# Nanobody design against a bacterial helix-turn-helix domain-containing protein

Target sequence: MKRKMDDERLTYTIEECARLLGIGRNMAYERAKTGEIPVLKIGKRFLVPKRALDKLLEEGKPVASGGP

Starting nanobody, numbered sequentially along the chain: QVQLVESGGGSVQAGGSLRLSCAASGYTSSIRAMGWFRQAPGKEREGVAALMIAWDYTYYADSVKGRFTVSLDNAKNTVYLQMNSLKPEDTALYYCAADTNKVIAVDDPGEWDYWGQGTQVTVSA

Co-folded model of the target and the binder:
Amino acid sequence: MKRKMDDERLTYTIEECARLLGIGRNMAYERAKTGEIPVLKIGKRFLVPKRALDKLLEEGKPVASGGP
Amino acid sequence: QVQLVESGGGSVQAGGSLRLSCAASGYTSSIRAMGWFRQAPGKEREGVAALMIAWDYTYYADSVKGRFTVSLDNAKNTVYLQMNSLKPEDTALYYCAADTNKVIAVDDPGEWDYWGQGTQVTVSA
Repeated sequence: MKRKMDDERLTYTIEECARLLGIGRNMAYERAKTGEIPVLKIGKRFLVPKRALDKLLEEGKPVASGGP
Repeated sequence: QVQLVESGGGSVQAGGSLRLSCAASGYTSSIRAMGWFRQAPGKEREGVAALMIAWDYTYYADSVKGRFTVSLDNAKNTVYLQMNSLKPEDTALYYCAADTNKVIAVDDPGEWDYWGQGTQVTVSA
């Protein structure tokens, strides 16, 4: 059995990440494409690892200043 | 433009350990992830472990979690795979890979940009 349940509990979707960062869905997807948001792909799923996002937030890396 | 050179493969009995190394050279500043894939005879190449360099985040396939550890010596541009508690089913040609993409497809070899020559790991019962 894959650790699918652990990945889901330890990862966000891009949409969940958008809500946490207070940015729009389209902006979150654009930042994923630019590498400003940590995204990995497993099979067909795009996942944002919580620990990688926490590192982003702790280090003050810019996501987008424009909001929604 | 990036060259990857693996070393450390060999033969070991089940329960043993091996440490693989992969040195990257060339335009290494473009590398966003390094990782390991493996291919057993008659099977497709599969992802084993990967490290997202900017985020210090590691991914492991379920079949190797708890037994394998990937690490990076950033000063040497060298990724390692420590393989413990080896099983006969770990027998495969192990490939180092590097990727420059912003989204890292940790289990899809077709998405990775650079590949080493492979190093054989053989685990006997």

All structures and effects on binding described here were predicted computationally, and none was measured in the laboratory.

## CDR3 and CDR2 along the target's strands

The first mutant was R32N+D107F. The nanobody's Arg32, in CDR1, had no steady contact, while Asp107, in CDR3, lay against target Ile42 and hydrogen-bonded to the backbone of Gly43. The mutant ranked far worse than the starting design, which remained the template, the best design so far. No reliable complex emerged. Phenylalanine cannot make that side-chain hydrogen bond, a plausible cause, though Asn32 may have contributed.

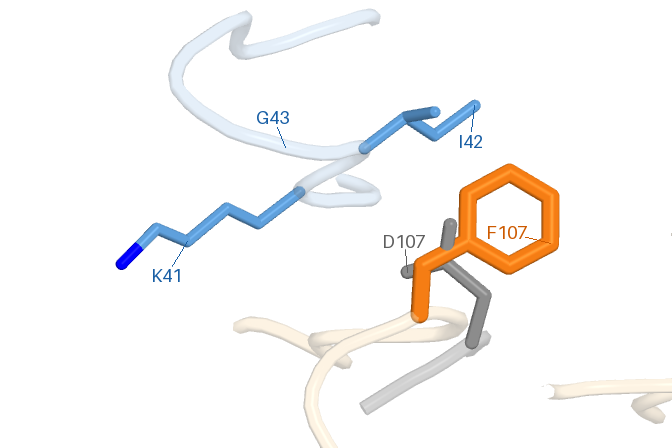
D107F beside target Lys41, Ile42 and Gly43, with the old side chain in gray, the new one in orange and target residues in blue. Each close-up shows one of several predicted models, with close polar atoms joined by dashes; the discussion ignores those that don't recur across predictions.

Y57L+V103E changed Tyr57 in CDR2, which rested on target Leu40 and Pro49, and Val103 in CDR3, which touched target Val39 and Phe46. Predicted affinity was far lower, and the binder's placement was uncertain. A carboxylate facing nonpolar residues was probably costly, as the loss of the aromatic ring may have been.

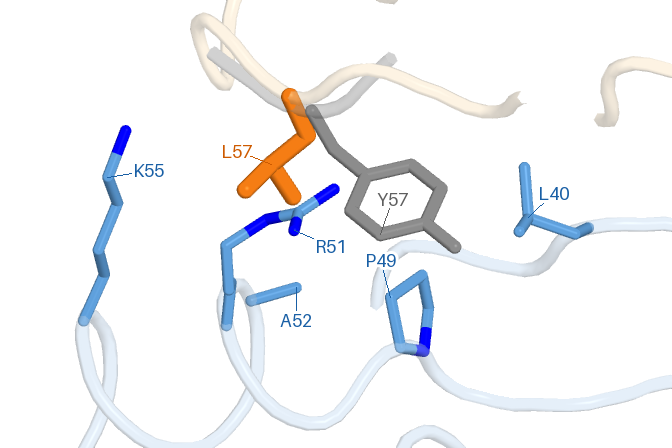
Y57L near target Leu40, Pro49, Arg51 and Ala52.

V103I alone lengthened the side chain facing target Val39 and Phe46. It ranked better and became the template. Ile103 kept those contacts and also reached target Ala32, suggesting that the extra carbon filled spare room in a hydrophobic patch.

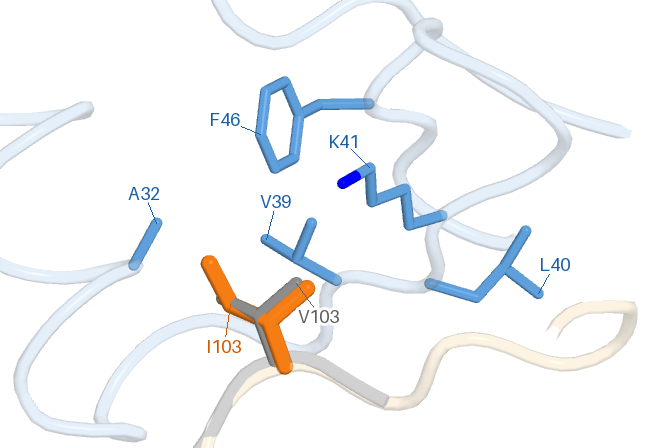
V103I among target Ala32, Val39 and Phe46.

Y57W+A105R enlarged Tyr57, then touching target Leu40, Pro49 and Ala52, and Ala105, which grazed target Lys41. The pair was predicted to diminish binding greatly and was dropped. With no dependable pose, crowding by tryptophan and repulsion between arginine and Lys41 remained only possible explanations.

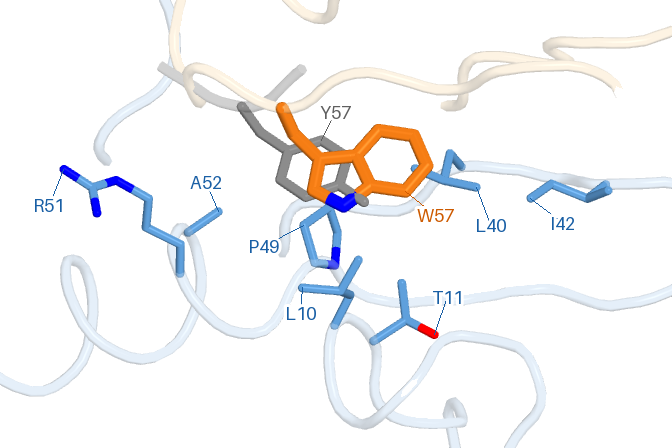
Y57W near target Leu40, Ile42, Pro49, Arg51 and Ala52.

Y57H+D107G altered the same tyrosine and removed the aspartate side chain that engaged target Ile42 and Gly43. This mutant also ranked far worse. His57 retained only target Pro49, Gly107 merely brushed target Lys41, and the binder's Trp55 lost target Glu36. Both loops appeared to have loosened their hold.

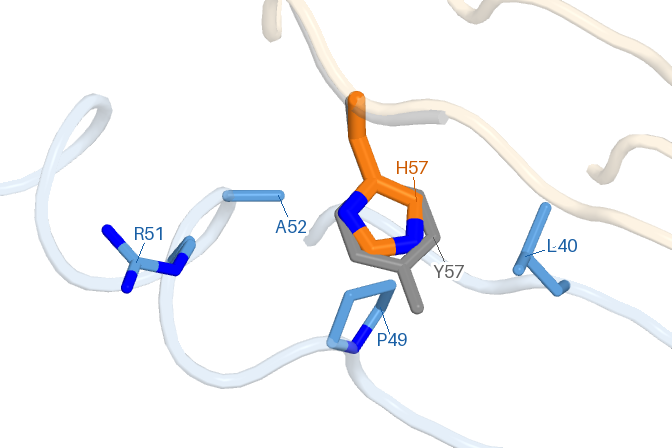
Y57H beside target Leu40, Pro49, Arg51 and Ala52.

T58A changed a CDR2 threonine with no lasting target contact. Predicted affinity was essentially unchanged, and the template was kept. Alanine made no steady contact either, consistent with a position outside the interface.

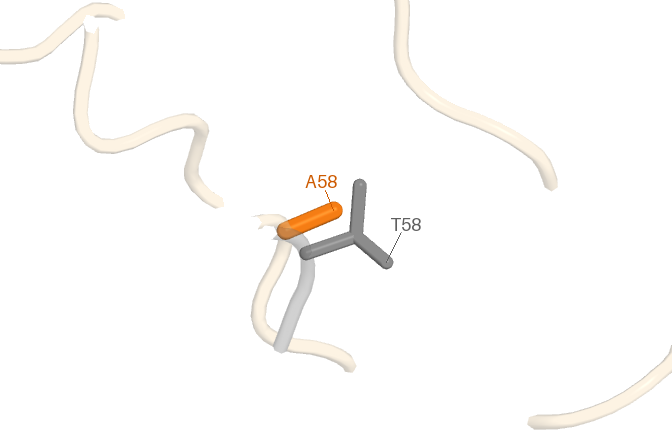
T58A, with no target residue close enough to be drawn.

## The Lys33–Pro38 stretch and neighbouring contacts

In A54R+K102Y, the CDR2 alanine had only skimmed target Lys55, and the CDR3 lysine had lain against target Lys33, Thr34 and Gly35. The combination was predicted to boost binding, and both substitutions were carried forward. Arg54 hydrogen-bonded to the backbone of target Gly35, Tyr102 kept the lysine's partners, and Ile103 added target Lys33. The new bond could have helped, as could removing a positive charge beside Lys33, but the effects were not separated.

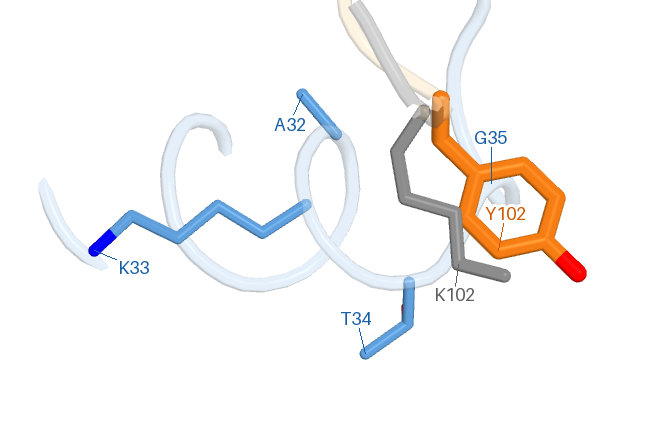
K102Y beside target Ala32, Lys33, Thr34 and Gly35.

W55F+A105G shrank Trp55 in CDR2, which covered target Glu36, Ile37, Pro38, Ala52 and Leu56, and Ala105, which touched target Lys41. It ranked worse. Phe55 no longer reached Glu36 or Ile37, Gly105 hardly met Lys41, and the binder's Tyr57 lost target Leu40. A new salt bridge from binder Glu111 to Lys41 apparently did not make up for the reduced packing.

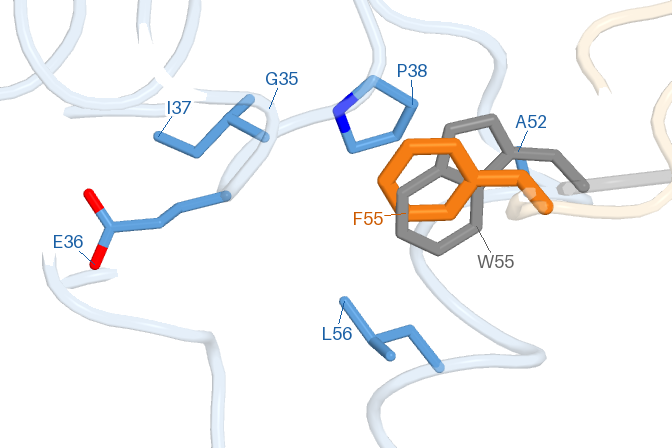
W55F against target Glu36, Ile37, Pro38, Ala52 and Leu56.

W55L+I103D replaced that tryptophan along with Ile103, which contacted target Ala32, Lys33, Val39 and Phe46. Predicted affinity fell sharply, and the model could not settle on a complex. Leucine offers much less surface than tryptophan, and aspartate put a charge at a largely nonpolar site, so either could have been responsible.

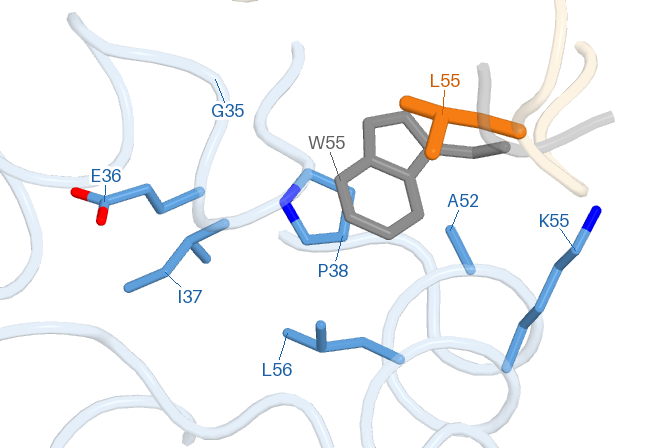
W55L laid onto the earlier design's pose, near target Glu36, Ile37, Pro38, Ala52 and Leu56.

Y57F+D107S removed the hydroxyl from Tyr57, over target Leu40, Pro49 and Ala52, and replaced Asp107, next to target Ile42 and Gly43. The mutant ranked worse. Phe57 kept the tyrosine's contacts and added target Arg51, while Ser107 preserved the Gly43 hydrogen bond but lost Ile42. That lost packing or the missing negative charge may have mattered, although the tyrosine hydroxyl could not be ruled out.

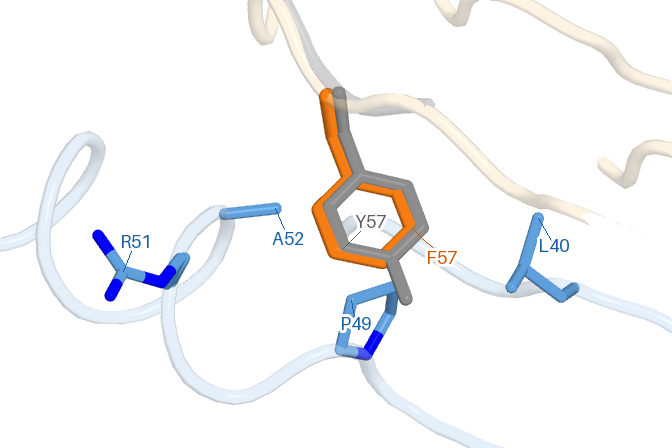
Y57F beside target Leu40, Pro49, Arg51 and Ala52.

M34F+Y102A changed Met34 in CDR1, which had no steady target contact, and Tyr102, which lay along target Lys33, Thr34 and Gly35. Predicted affinity was higher, making this the new template. Phe34 made no steady contact either, and Ala102 held only Lys33 and Thr34. The binder's Arg32 gained a hydrogen bond to the Thr34 backbone, while Tyr57 lost target Leu40 and Ile103 lost Lys33. Alanine may have made room for Arg32, or Phe34 may have repositioned CDR1 from within.

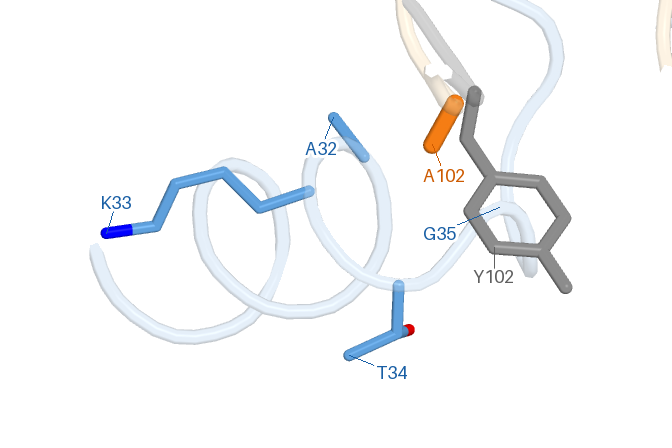
Y102A next to target Lys33, Thr34 and Gly35.

A102I enlarged the alanine that touched target Lys33 and Thr34. It was predicted to diminish binding. Isoleucine kept both partners, and the binder's Tyr57 and Ile103 picked up target Leu40. However, Arg32 lost its bond to Thr34, Met52 lost target Pro38, and Arg54 lost a salt bridge it had made to target Glu59 in the template. Since tyrosine had been accommodated earlier, branching near the backbone, more than size alone, may have shifted the binder.

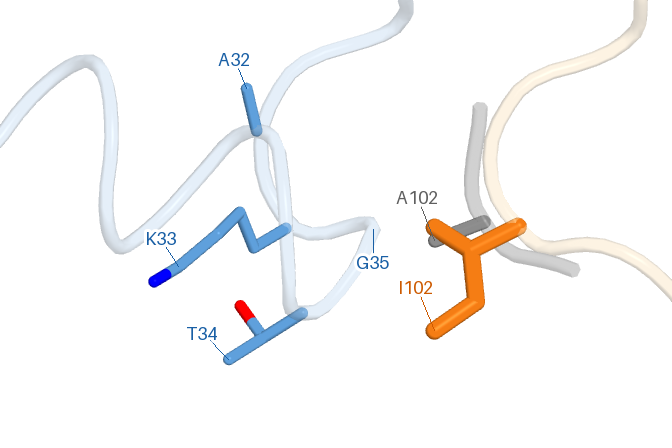
A102I next to target Lys33, Thr34 and Gly35.

R32T+A102D replaced the arginine bonded to the target's Thr34 backbone and the alanine beside Lys33 and Thr34. It ranked worse than the template. Thr32 had no stable contact, and Asp102 touched target Thr34 and Gly35 without pairing with Lys33. Ile103 regained Lys33, but the salt bridge from Arg54 to target Glu59 disappeared. The loss of both arginine interactions was a likely contributor.

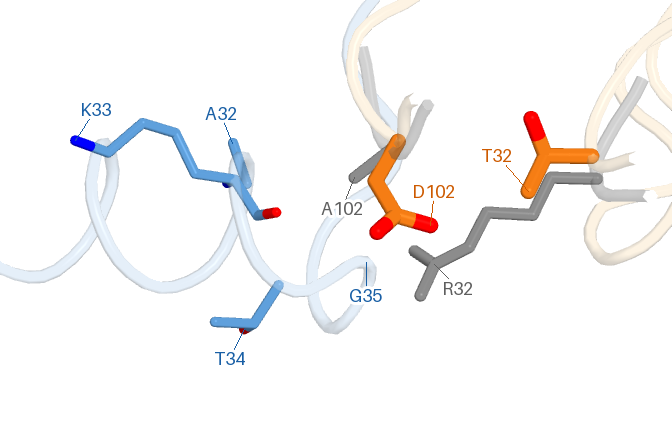
A102D and R32T near target Ala32, Lys33, Thr34 and Gly35.

## The strand edge and the surface around Pro49

D107E extended the acidic side chain that met target Ile42 and the Gly43 backbone. It ranked about the same, so aspartate stayed. Glutamate reproduced both interactions, suggesting that this site accepts a carboxylate at either length.

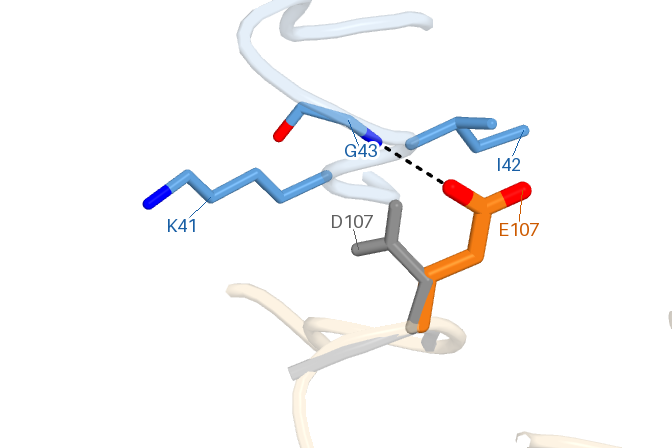
D107E beside target Lys41, Ile42 and Gly43.

D56Y+I104S changed Asp56 in CDR2, in marginal contact with target Lys55, and Ile104 in CDR3, whose backbone hydrogen-bonded to the backbones of target Val39 and Lys41. Predicted affinity was much lower. Tyr56 settled against Lys55, and Tyr57 and Ile103 gained target Leu40, but Ser104 kept only the Lys41 bond and Ala102 lost target Thr34. Isoleucine favors an extended backbone, so serine may have weakened the strand pairing. Removing an acid near Lys55 could also have hurt.

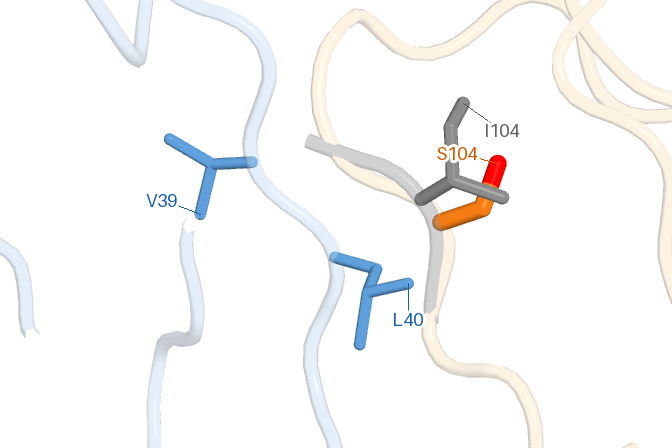
I104S beside target Val39 and Leu40.

Y57R alone replaced the tyrosine, which in this template rested on target Pro49, Arg51 and Ala52. It was predicted to diminish binding substantially. Arg57 touched the same residues but brought its positive charge close to Arg51. The binder's Arg54 also lost its salt bridge to target Glu59, and Trp55 lost target Ile37. Repulsion and the missing ring probably unsettled CDR2.

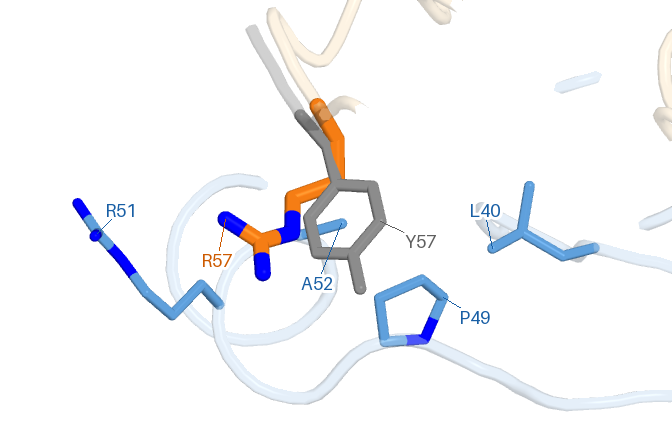
Y57R beside target Pro49, Arg51 and Ala52.

R54H+Y57L replaced the arginine that engaged the target's Gly35 backbone and Glu59, together with the tyrosine on Pro49, Arg51 and Ala52. It ranked far worse and was not kept. His54 made no steady contact, and Leu57 lost Arg51. Trp55 gained a backbone hydrogen bond to target Lys55 but left Glu36 and Ile37. The shorter side chains seemed unable to span the same surface.

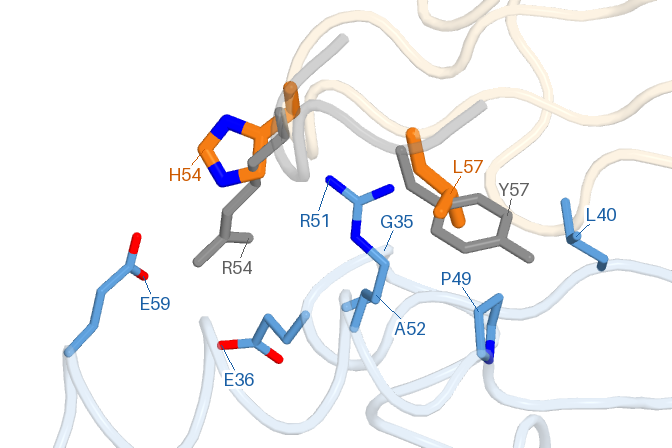
Y57L and R54H near target Gly35, Pro49, Arg51, Ala52 and Glu59.

## The whole interface

The best design was M34F+A54R+K102A+V103I relative to the starting nanobody. It ranked far better than the start, with a confidently predicted interface.

Its sequence: QVQLVESGGGSVQAGGSLRLSCAASGYTSSIRAFGWFRQAPGKEREGVAALMIRWDYTYYADSVKGRFTVSLDNAKNTVYLQMNSLKPEDTALYYCAADTNAIIAVDDPGEWDYWGQGTQVTVSA

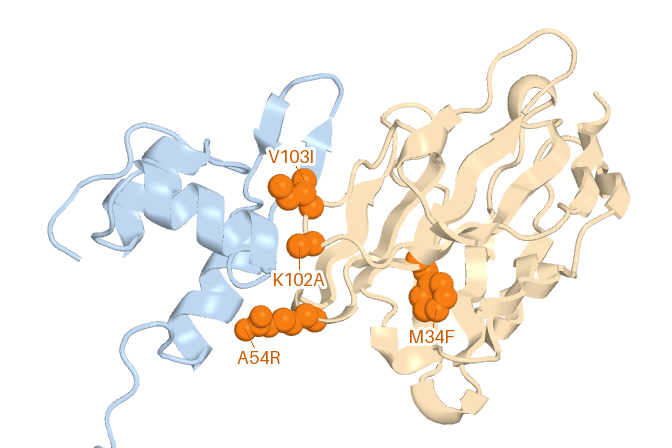
The final complex, with the target in pale blue, the binder in pale orange and side chains that differ from the start as orange spheres.

The predictions favored a CDR3 paired with the target's strand, with the backbones of binder Ile104 and Val106 bonding to target Val39 and Lys41. Binder position 103 suited a hydrophobic side chain against target Val39 and Phe46, and isoleucine there gave the only gain traced to a single substitution. Position 107 accepted aspartate or glutamate at target Ile42 and Gly43. At 102, alanine was preferred to isoleucine.

In CDR2, the favored designs kept Trp55 across target Glu36, Ile37, Pro38, Ala52 and Leu56, and Tyr57 on target Pro49, Arg51 and Ala52, supported by Met52 and Tyr59 at target Leu40. Long arginines at binder positions 32 and 54 reached the target's backbone at Thr34 and Gly35, respectively, and Arg54 also paired with target Glu59.

The predictions argued most directly against arginine at binder position 57, beside target Arg51, and isoleucine at 102. They also disfavored acids at 103, smaller residues at 55, serine at 104, non-acidic residues at 107 and the other replacements tried for Tyr57, although each of these was tested only alongside another substitution.